The target was a thiamine-binding protein domain-containing protein from Thermoplasmatales.

Target sequence: MIIADVTFYPIGKGVSVGDTIEKVVSRLKNNNSIKCYPNSMATVIECSNIDILMDAIKDAEKFIENMGFPRVETILRIDSRTDVENSVERKMKYVS

Starting antibody Fv, numbered sequentially along each chain: VH: QITLKESGPTLVKPTQTLTLTCTVSGFLLDNYAVHWIRQPPGKALEWLGVITGLDQKHYNAAFMSRLTITKDNSKNQVVLTMNNMDPVDTATYYCARETYLYYAQEYWGQGTLVTVSS VL: DIQMTQSPSSLSASVGDRVTITCKASQDIVPFQAWYQQKPGKAPKLLIYDDDNRFTGVPDRFSGSGYGTDFTFTISSLQPEDIATYFCQQRYNGITTFGQGTKLEIK

Predicted starting complex, target first:
């Protein structure tokens, strides 16, 4: 079970970044292989294995490049656990 | 080899509850979304709903009040339950697997015709 | 909610003709489009996904495109085996919607 957060920073087209980020988040929200929790700082992703996660991230970066951005910085943090249930719901239970 | 097969009753009386089972092979239900789609004879495809690998569910608003989709990963089964059947619900019912990053259903069952009549 | 209108509802064309089928979305959003072929008594087959990607093994004569609210499916040179009903599909906010279908016949 994988939990991750991701932030995309498209670079090189000035003020049009907001529209691109909305579309990237929409692509992640419509990916039925992941569970997506967007917020103002990042998008939290829950999925069953690392390959599903990395393919979703690659798709998002390719989409940003196709929108005409010459550079994208991506910050990805991954929590991969195999010994107990790993979910956003479980993590929220312990931090509150 | 990826396969999906619909099974259940072929004849249902009005007001009865329909239960259809989609038995899958060749993939894990934990990783893939499975959709239910129906087609009344000679008419358009009509999407009913989806259950994802992480147990998220989405339903067509027109059916939401009487439709439930569940799954059992250990049995490789996705189950459609539809209450209060009416003759207008007569259709071929399909289950179909969405392919990752396609946003579309690549693999379909053969379908099962369900007739609703007295 | 997004409505899709597929047109035409039926179409008759000759072998070798260019055939075009359209789906219009009711709102200017970026939905995910797919196109399916369905022959009588069979389940639909995926032809085009994510707007313009041809599914594996689908002949080059089939293509898809989208612009604004208008989404187009094209058969560049109609063949006899292309007699079928064609459906567009759209994904938005987790909801899937099919078009009404286009019956394609050979003159």
């Amino acid at each position: 079970m994988i939990i991750a957060d991701v932030t995309f920073y498209p670079i090189g087209k000035g003020v049009s970044v907001g529209d691109t980020i909305e579309k990237v988040v929409s692509r992640l929200k419509n990916n039925n292989s992941i569970k997506c929790y967007p917020n103002s700082m990042a998008t939290v992703i829950e999925c069953s294995n690392i390959d599903i996660l990395m393919d979703a991230i690659k798709d998002a970066e390719k989409f940003i490049e196709n929108m005409g951005f010459p550079r994208v910085e991506t910050i990805l943090r991954i929590d991969s656990r195999t010994d107990v249930e790993n979910s956003v719901e479980r993590k929220m239970k312990y931090v509150s | 080899q990826i396969t999906l097969k619909e099974s259940g009753p072929t004849l249902v009386k009005p007001t009865q509850t329909l239960t259809l089972t989609c038995t899958v092979s060749g993939f894990l239900l934990d990783n893939y979304a499975v959709h239910w789609i129906r087609q009344p004879p000679g008419k358009a495809l009509e999407w009913l709903g989806v259950i994802t690998g992480l147990d998220q569910k989405h339903y067509n608003a027109a059916f939401m009040s009487r439709l439930t989709i569940t799954k059992d990963n250990s049995k490789n089964q996705v189950v459609l339950t539809m209450n209060n059947m009416d003759p207008v619900d007569t259709a071929t019912y399909y289950c179909a697997r969405e392919t990752y990053l396609y946003y579309a259903q690549e693999y379909w069952g053969q379908g099962t015709l369900v007739t609703v009549s007295s | 909610d997004i409505q899709m209108t597929q047109s035409p509802s039926s179409l008759s064309a000759s072998v070798g003709d260019r055939v075009t089928i359209t789906c219009k979305a009711s709102q200017d959003i970026v939905p995910f489009q797919a196109w399916y072929q369905q022959k009588p008594g069979k389940a639909p087959k995926l032809l085009i996904y994510d707007d313009d990607n041809r599914f594996t093994g689908v002949p080059d004569r089939f293509s898809g495109s989208g612009y604004g609210t208008d989404f187009t499916f094209t058969i560049s040179s109609l063949q006899p085996e292309d007699i079928a009903t064609y459906f567009c599909q759209q994904r938005y906010n987790g909801i899937t919607t099919f078009g009404q279908g286009t019956k394609l016949e050979i003159k």

All structures and effects on binding described here were computed predictions, not measurements.

## Mutant 1: heavy E98->Y

Following heavy E98->Y, the antibody was predicted to bind far less tightly than the starting sequence, which remained the working design. The glutamate, in CDR-H3, had rested against target N32 and hydrogen-bonded to it. With tyrosine, no reliable complex emerged, perhaps because the ring was too bulky for this polar contact.

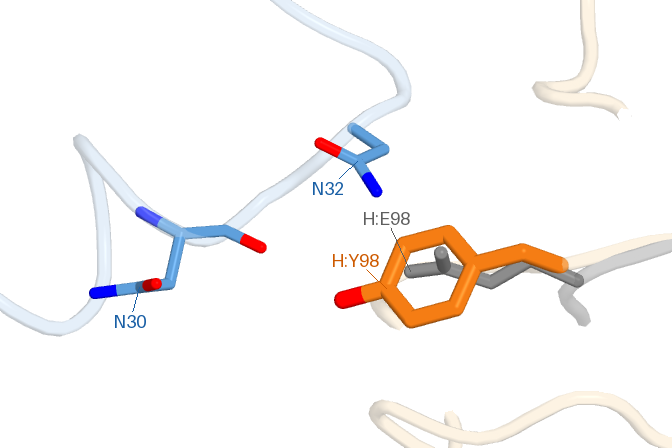
Heavy E98->Y is overlaid on the earlier design's pose near target N30 and N32, with the old side chain gray, the new one orange and target residues blue. Only one of the repeated predictions is pictured each time, with dashes for its possible hydrogen bonds; some don't hold up in repeat predictions, and the text doesn't count them.

## Mutant 2: heavy A33->Y

Adding heavy A33->Y made predicted binding much weaker. In CDR-H1, the alanine's methyl group had lain against target N32, whereas the mutant could not be placed on the target with confidence. A methyl already in contact probably left little room for an aromatic ring.

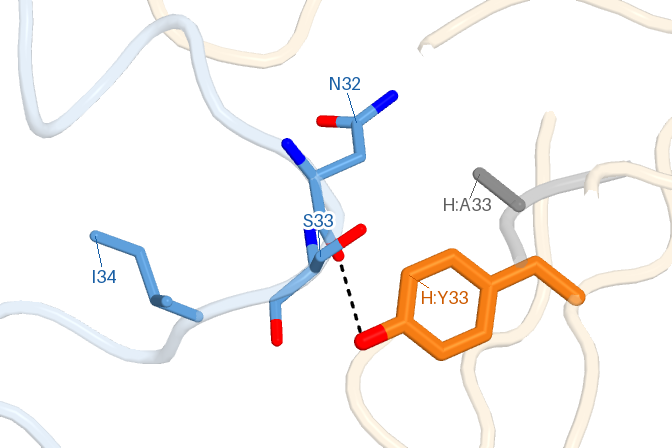
Heavy A33->Y is shown with target N32, S33 and I34.

## Mutant 3: heavy A33->H

The model suggested that heavy A33->H left affinity far lower than before. Histidine is smaller than tyrosine and can hydrogen-bond to an asparagine such as target N32, yet the binding mode was again uncertain. Size seemed the likeliest problem with both rings, and alanine stayed.

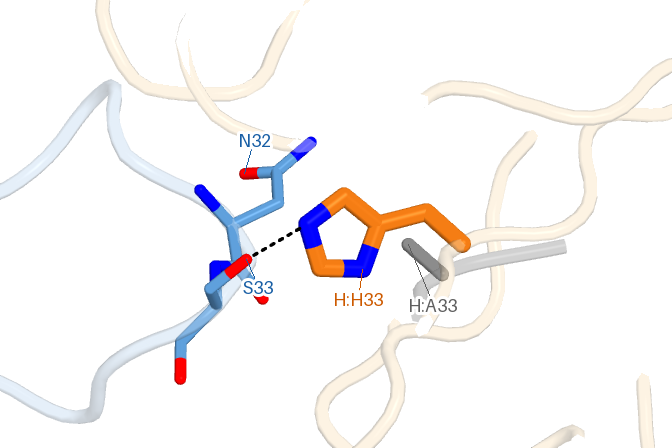
Heavy A33->H is shown with target N32 and S33.

## Mutant 4: heavy N31->T/L54->Q/E98->L

Against the working design, heavy N31->T/L54->Q/E98->L was predicted to bind worse and was set aside. In CDR-H1, threonine kept the asparagine's hydrogen bond to target S48 and contact with target I52, adding a backbone hydrogen bond to target S33. In CDR-H2, leucine had fitted against target M1, I34, K35 and E46, whereas glutamine only grazed target M1, E46, C47 and S48. Heavy L98, with no polar side-chain atoms, lost the bond to target N32.

Contacts also shifted elsewhere: heavy Y100 left target S33, I52 and D55 for target N31, heavy Y32 met target I52, and heavy Y102 met target R27. The decline could not be assigned to any one substitution.

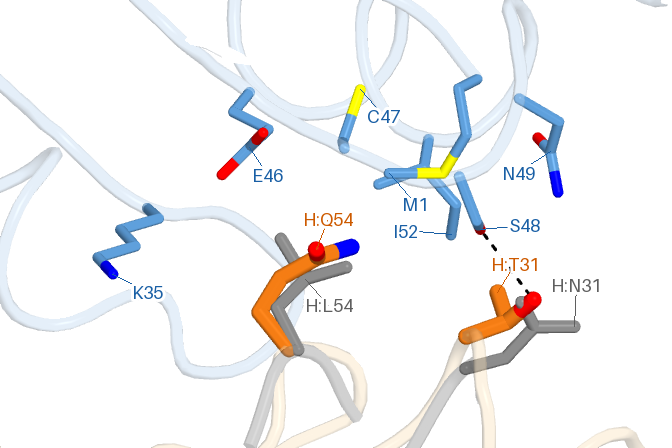
Heavy N31->T/L54->Q is shown with target residues including M1, K35, E46, S48 and I52.

## Mutant 5: light D50->G

With light D50->G, the antibody was expected to bind far less tightly. The aspartate in CDR-L2 had formed a salt bridge with target R27, and the mutant gave no dependable bound structure. Glycine removes the charge and loosens the backbone, either of which could have contributed.

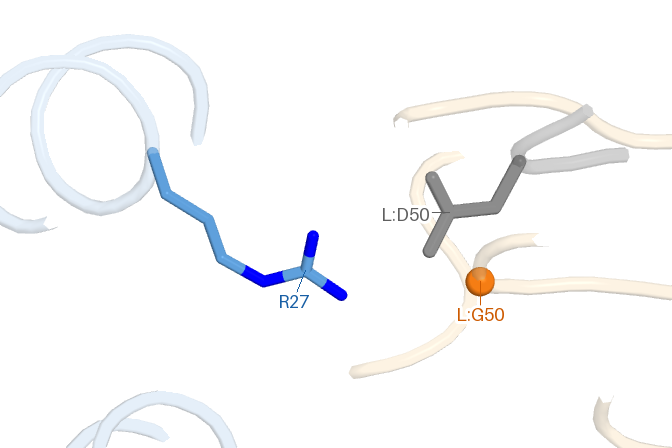
Light D50->G is shown with target R27.

## Mutant 6: heavy A33->G

Adding heavy A33->G made predicted binding tighter, and this mutant became the working design. Glycine only brushed target N32, and heavy L54 lost contact with target I34, but heavy G53 gained a backbone-to-backbone hydrogen bond with target N32. Removing the methyl may have let that asparagine settle closer to CDR-H2, consistent with the crowding inferred for the two rings.

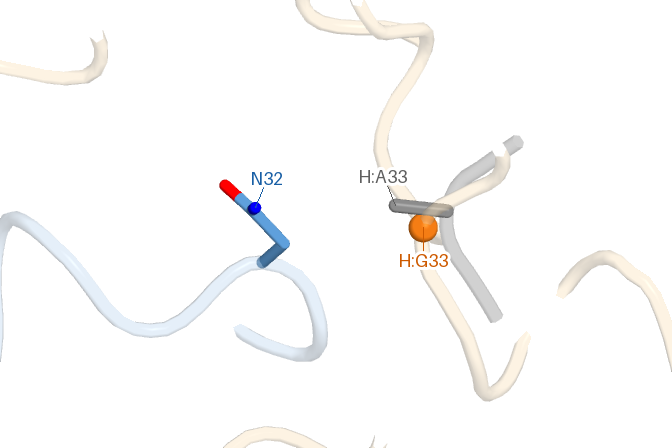
Heavy A33->G is shown with target N32.

## Mutant 7: heavy Y32->S/heavy Y100->F/light R91->F

The model suggested that heavy Y32->S/heavy Y100->F/light R91->F left affinity much lower. Beforehand, heavy Y32 in CDR-H1 had skimmed target N32 and S33, heavy Y100 in CDR-H3 had leaned on target S33 and D55, and light R91 in CDR-L3 had hydrogen-bonded to the backbone of target N30. Both phenylalanines removed hydrogen-bonding groups, and serine removed a ring. With no trustworthy complex to inspect, their effects could not be separated.

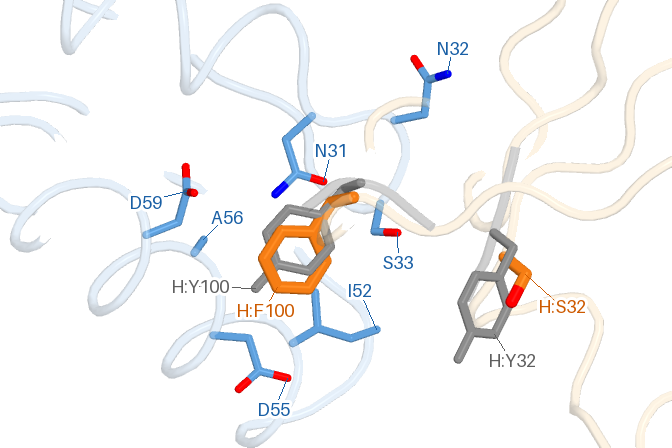
Heavy Y32->S/Y100->F is shown with target residues including N32, S33, I52 and D55.

## Mutant 8: light R91->K

Compared with the working design, light R91->K was computed to bind worse. Lysine preserved the positive charge, the contact with target N30 and the hydrogen bond to its backbone. Elsewhere, heavy H35 gained a hydrogen bond to target N32, while heavy L101 lost contact with target D59. This exchange did not clearly explain the result, and arginine stayed.

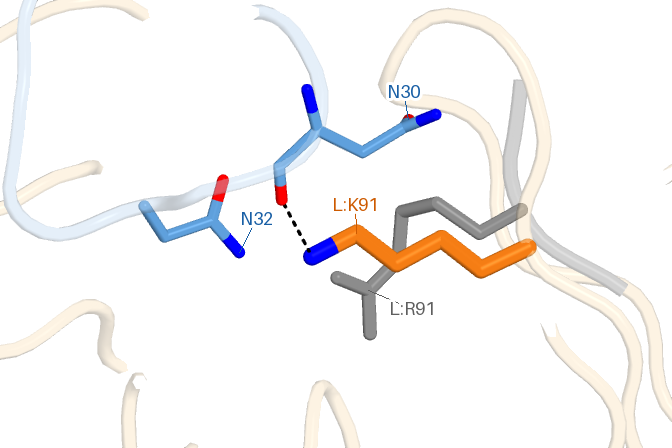
Light R91->K is shown with target N30 and N32.

## Mutant 9: heavy Y100->F

Following heavy Y100->F alone, the antibody was predicted to bind far less tightly. The ring still lay on target S33 and D55 and also reached target I52, but light R91 lost its hydrogen bond to target N30. The tyrosine hydroxyl may have helped orient the antibody on this polar surface. Its loss could have accounted for much of the decline in mutant 7.

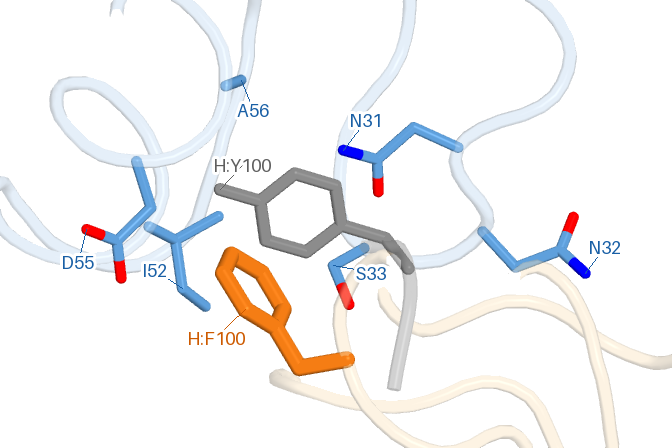
Heavy Y100->F is shown with target residues including S33, I52 and D55.

## Mutant 10: light F32->Y

Adding light F32->Y made modelled binding weaker. In CDR-L1, either ring rested on target R27 and N30, and tyrosine added a hydrogen bond to the backbone of target R27. The contacts therefore did not explain the loss. One possibility was that the new bond failed to repay the cost of taking a hydroxyl out of water.

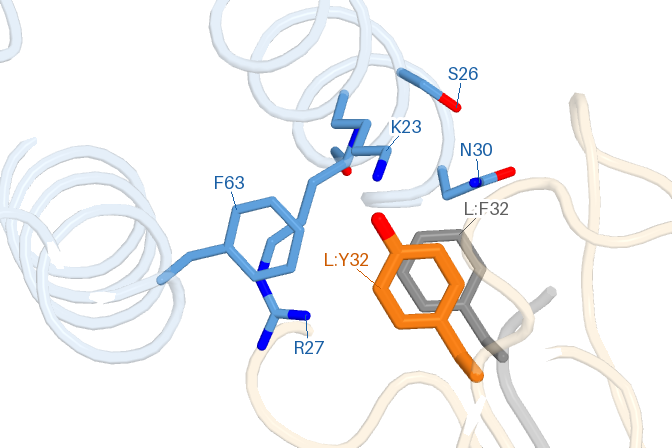
Light F32->Y is shown with target K23, S26, R27, N30 and F63.

## Mutant 11: heavy G53->A

The model suggested that heavy G53->A left affinity higher than before, so it joined heavy A33->G in the working design. This CDR-H2 residue kept its backbone hydrogen bond with target N32 and gained a contact with target S33. The methyl plausibly filled a small gap, and it may also have steadied the loop, since alanine allows fewer backbone conformations than glycine.

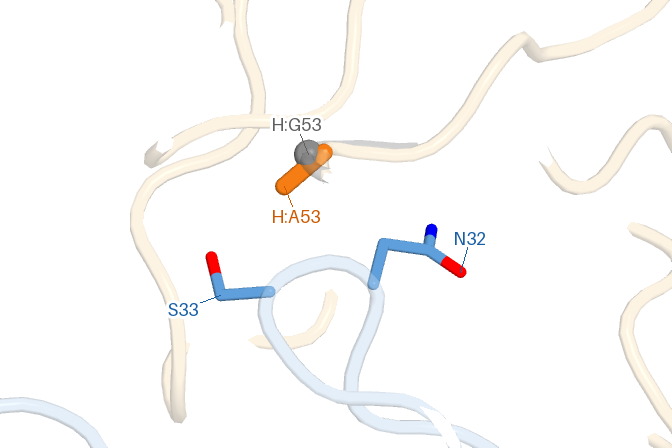
Heavy G53->A is shown with target N32 and S33.

## Mutant 12: heavy G33->A/heavy Q56->E/light F55->H

Relative to the working design, heavy G33->A/heavy Q56->E/light F55->H was predicted to bind better, and all three substitutions were carried forward. The return to alanine restored fuller contact with target N32. Heavy E56 in CDR-H2 lay against target K35 as glutamine had, and its negative charge may have suited the lysine, although no salt bridge appeared. Light position 55 in CDR-L2 made no lasting target contact with either side chain.

No substitution could be credited individually. In particular, the result did not show that alanine had become preferable to glycine at heavy position 33.

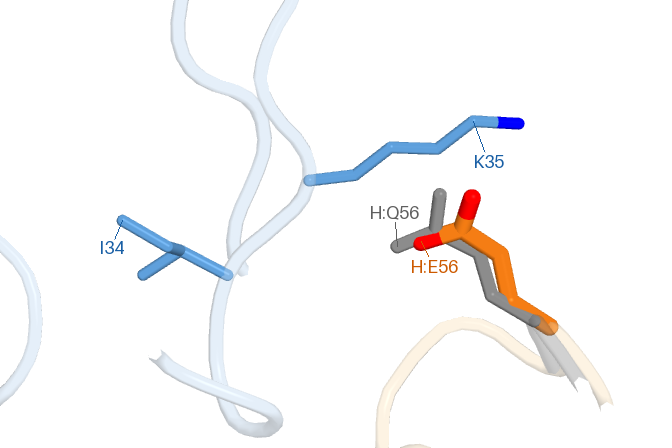
Heavy Q56->E is shown with target I34 and K35.

## Mutant 13: light R91->N

After light R91->N, the antibody was expected to bind much less tightly. The arginine's hydrogen bond to the backbone of target N30 gave way to a glancing contact, and a new contact between heavy Y103 and target N31 did not compensate. Asparagine was probably too short. Because lysine had also fared worse despite keeping the bond, arginine's broad guanidinium group may have mattered along with its reach.

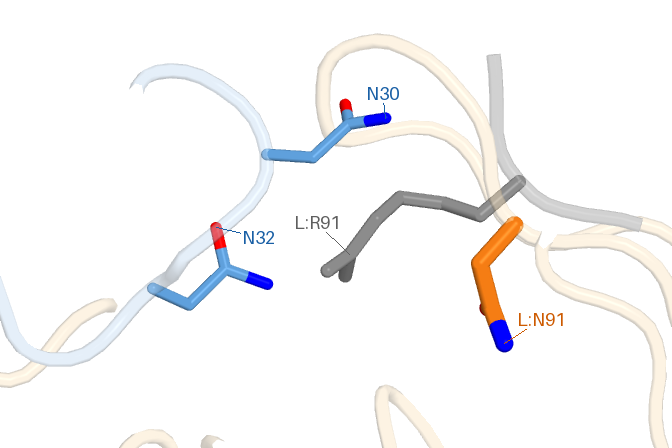
Light R91->N is shown with target N30 and N32.

## Mutant 14: heavy L101->R

Introducing heavy L101->R made predicted binding weaker. The CDR-H3 leucine had lain across target D55 and D59. Arginine replaced that packing with a salt bridge to target D55, while heavy L54 lost contact with target I34. Even beside two acidic residues, a close fit was apparently worth more than a charge pair made by a flexible side chain.

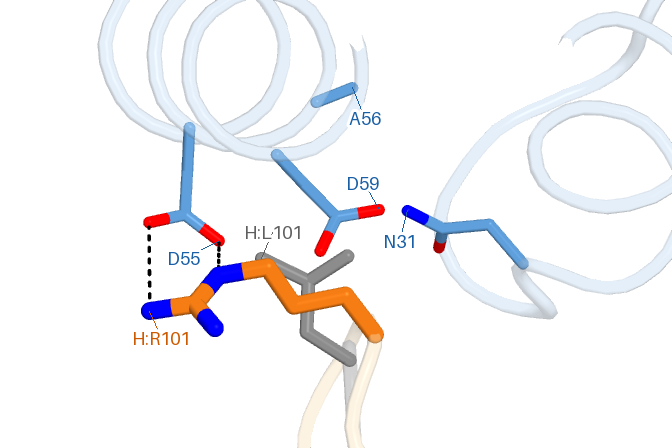
Heavy L101->R is shown with target N31, D55, A56 and D59.

## Mutant 15: heavy E56->Y

According to the model, heavy E56->Y left affinity lower than before. Tyrosine maintained contact with target K35 and added a hydrogen bond to target Y37, but heavy L54 again parted from target I34. Losing that contact, or the negative charge near the lysine, may have outweighed the new bond.

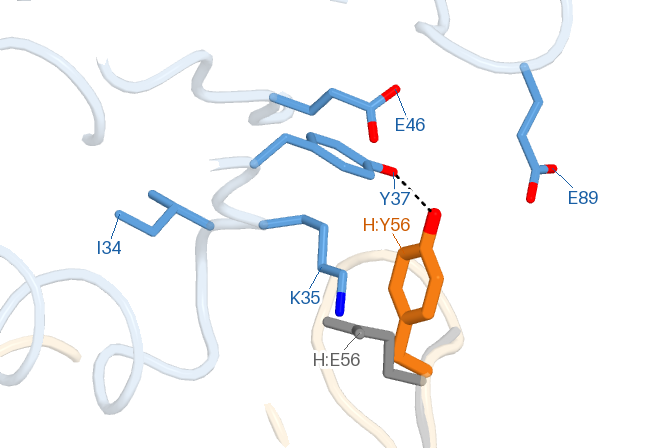
Heavy E56->Y is shown with target I34, K35, Y37, E46 and E89.

## Mutant 16: heavy Y103->Q

Set against the working design, heavy Y103->Q was computed to bind far worse. The CDR-H3 tyrosine had rested on target N30 while hydrogen-bonding to the backbone of target R27. Glutamine kept only the first contact, probably because it lacked the length and rigidity to make both.

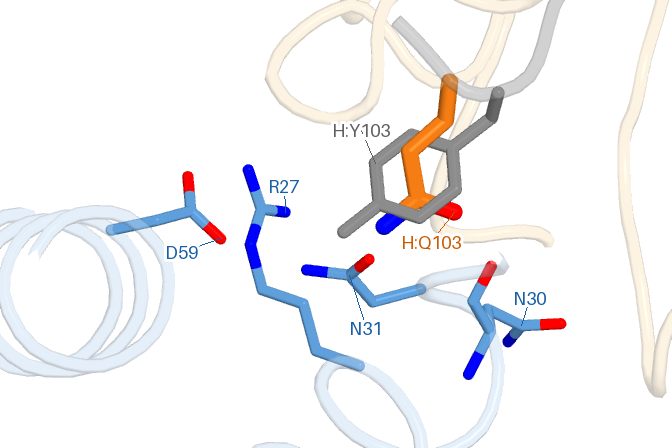
Heavy Y103->Q is shown with target R27, N30, N31 and D59.

## The final design

The best design was mutant 12, which was predicted to bind far better than the start and had a confidently modelled interface. Its net substitutions were heavy G53->A/heavy Q56->E/light F55->H, since heavy position 33 had returned to alanine.

Final sequence: VH: QITLKESGPTLVKPTQTLTLTCTVSGFLLDNYAVHWIRQPPGKALEWLGVITALDEKHYNAAFMSRLTITKDNSKNQVVLTMNNMDPVDTATYYCARETYLYYAQEYWGQGTLVTVSS VL: DIQMTQSPSSLSASVGDRVTITCKASQDIVPFQAWYQQKPGKAPKLLIYDDDNRHTGVPDRFSGSGYGTDFTFTISSLQPEDIATYFCQQRYNGITTFGQGTKLEIK

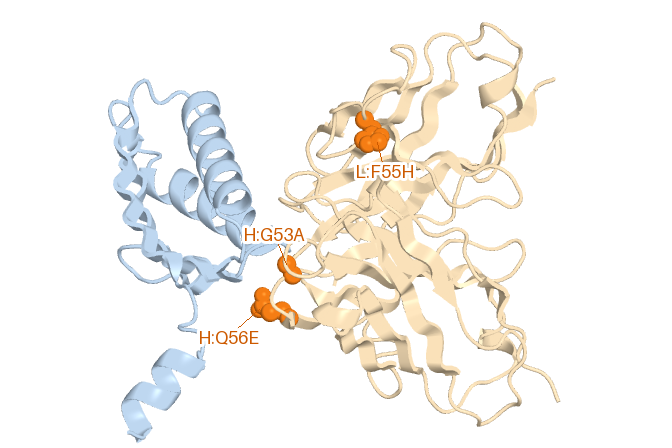
The whole final complex is shown with the target pale blue, the antibody pale orange and side chains that differ from the start as orange spheres.

## What the predictions favored

The predictions favored a close fit around the target loop from N30 to S33. Target N32 was best served by a small residue, alanine or glycine, at heavy position 33 and a hydrogen bond from heavy E98. Heavy A53 bonded to the same asparagine through its backbone while touching target S33.

Around target R27 and N30, the preferred residues were acidic light D50 for the salt bridge, light F32 for aromatic packing, and light R91 and heavy Y103 for hydrogen bonds to the target backbone. Along target I52, D55 and D59, the model favored leucine at heavy position 101 and tyrosine at heavy position 100, which hydrogen-bonded to target D55 in the final complex. Heavy N31 at target S48, and heavy L54 and E56 beside target K35, completed the site, though their individual contributions were less certain.

The predictions argued against rings at heavy positions 33 and 98, against removing the heavy Y100 hydroxyl, and against shortening light D50, light R91 or heavy Y103. They also disfavored larger side chains at light position 32 and heavy positions 56 and 101, even though each brought a new hydrogen bond or salt bridge.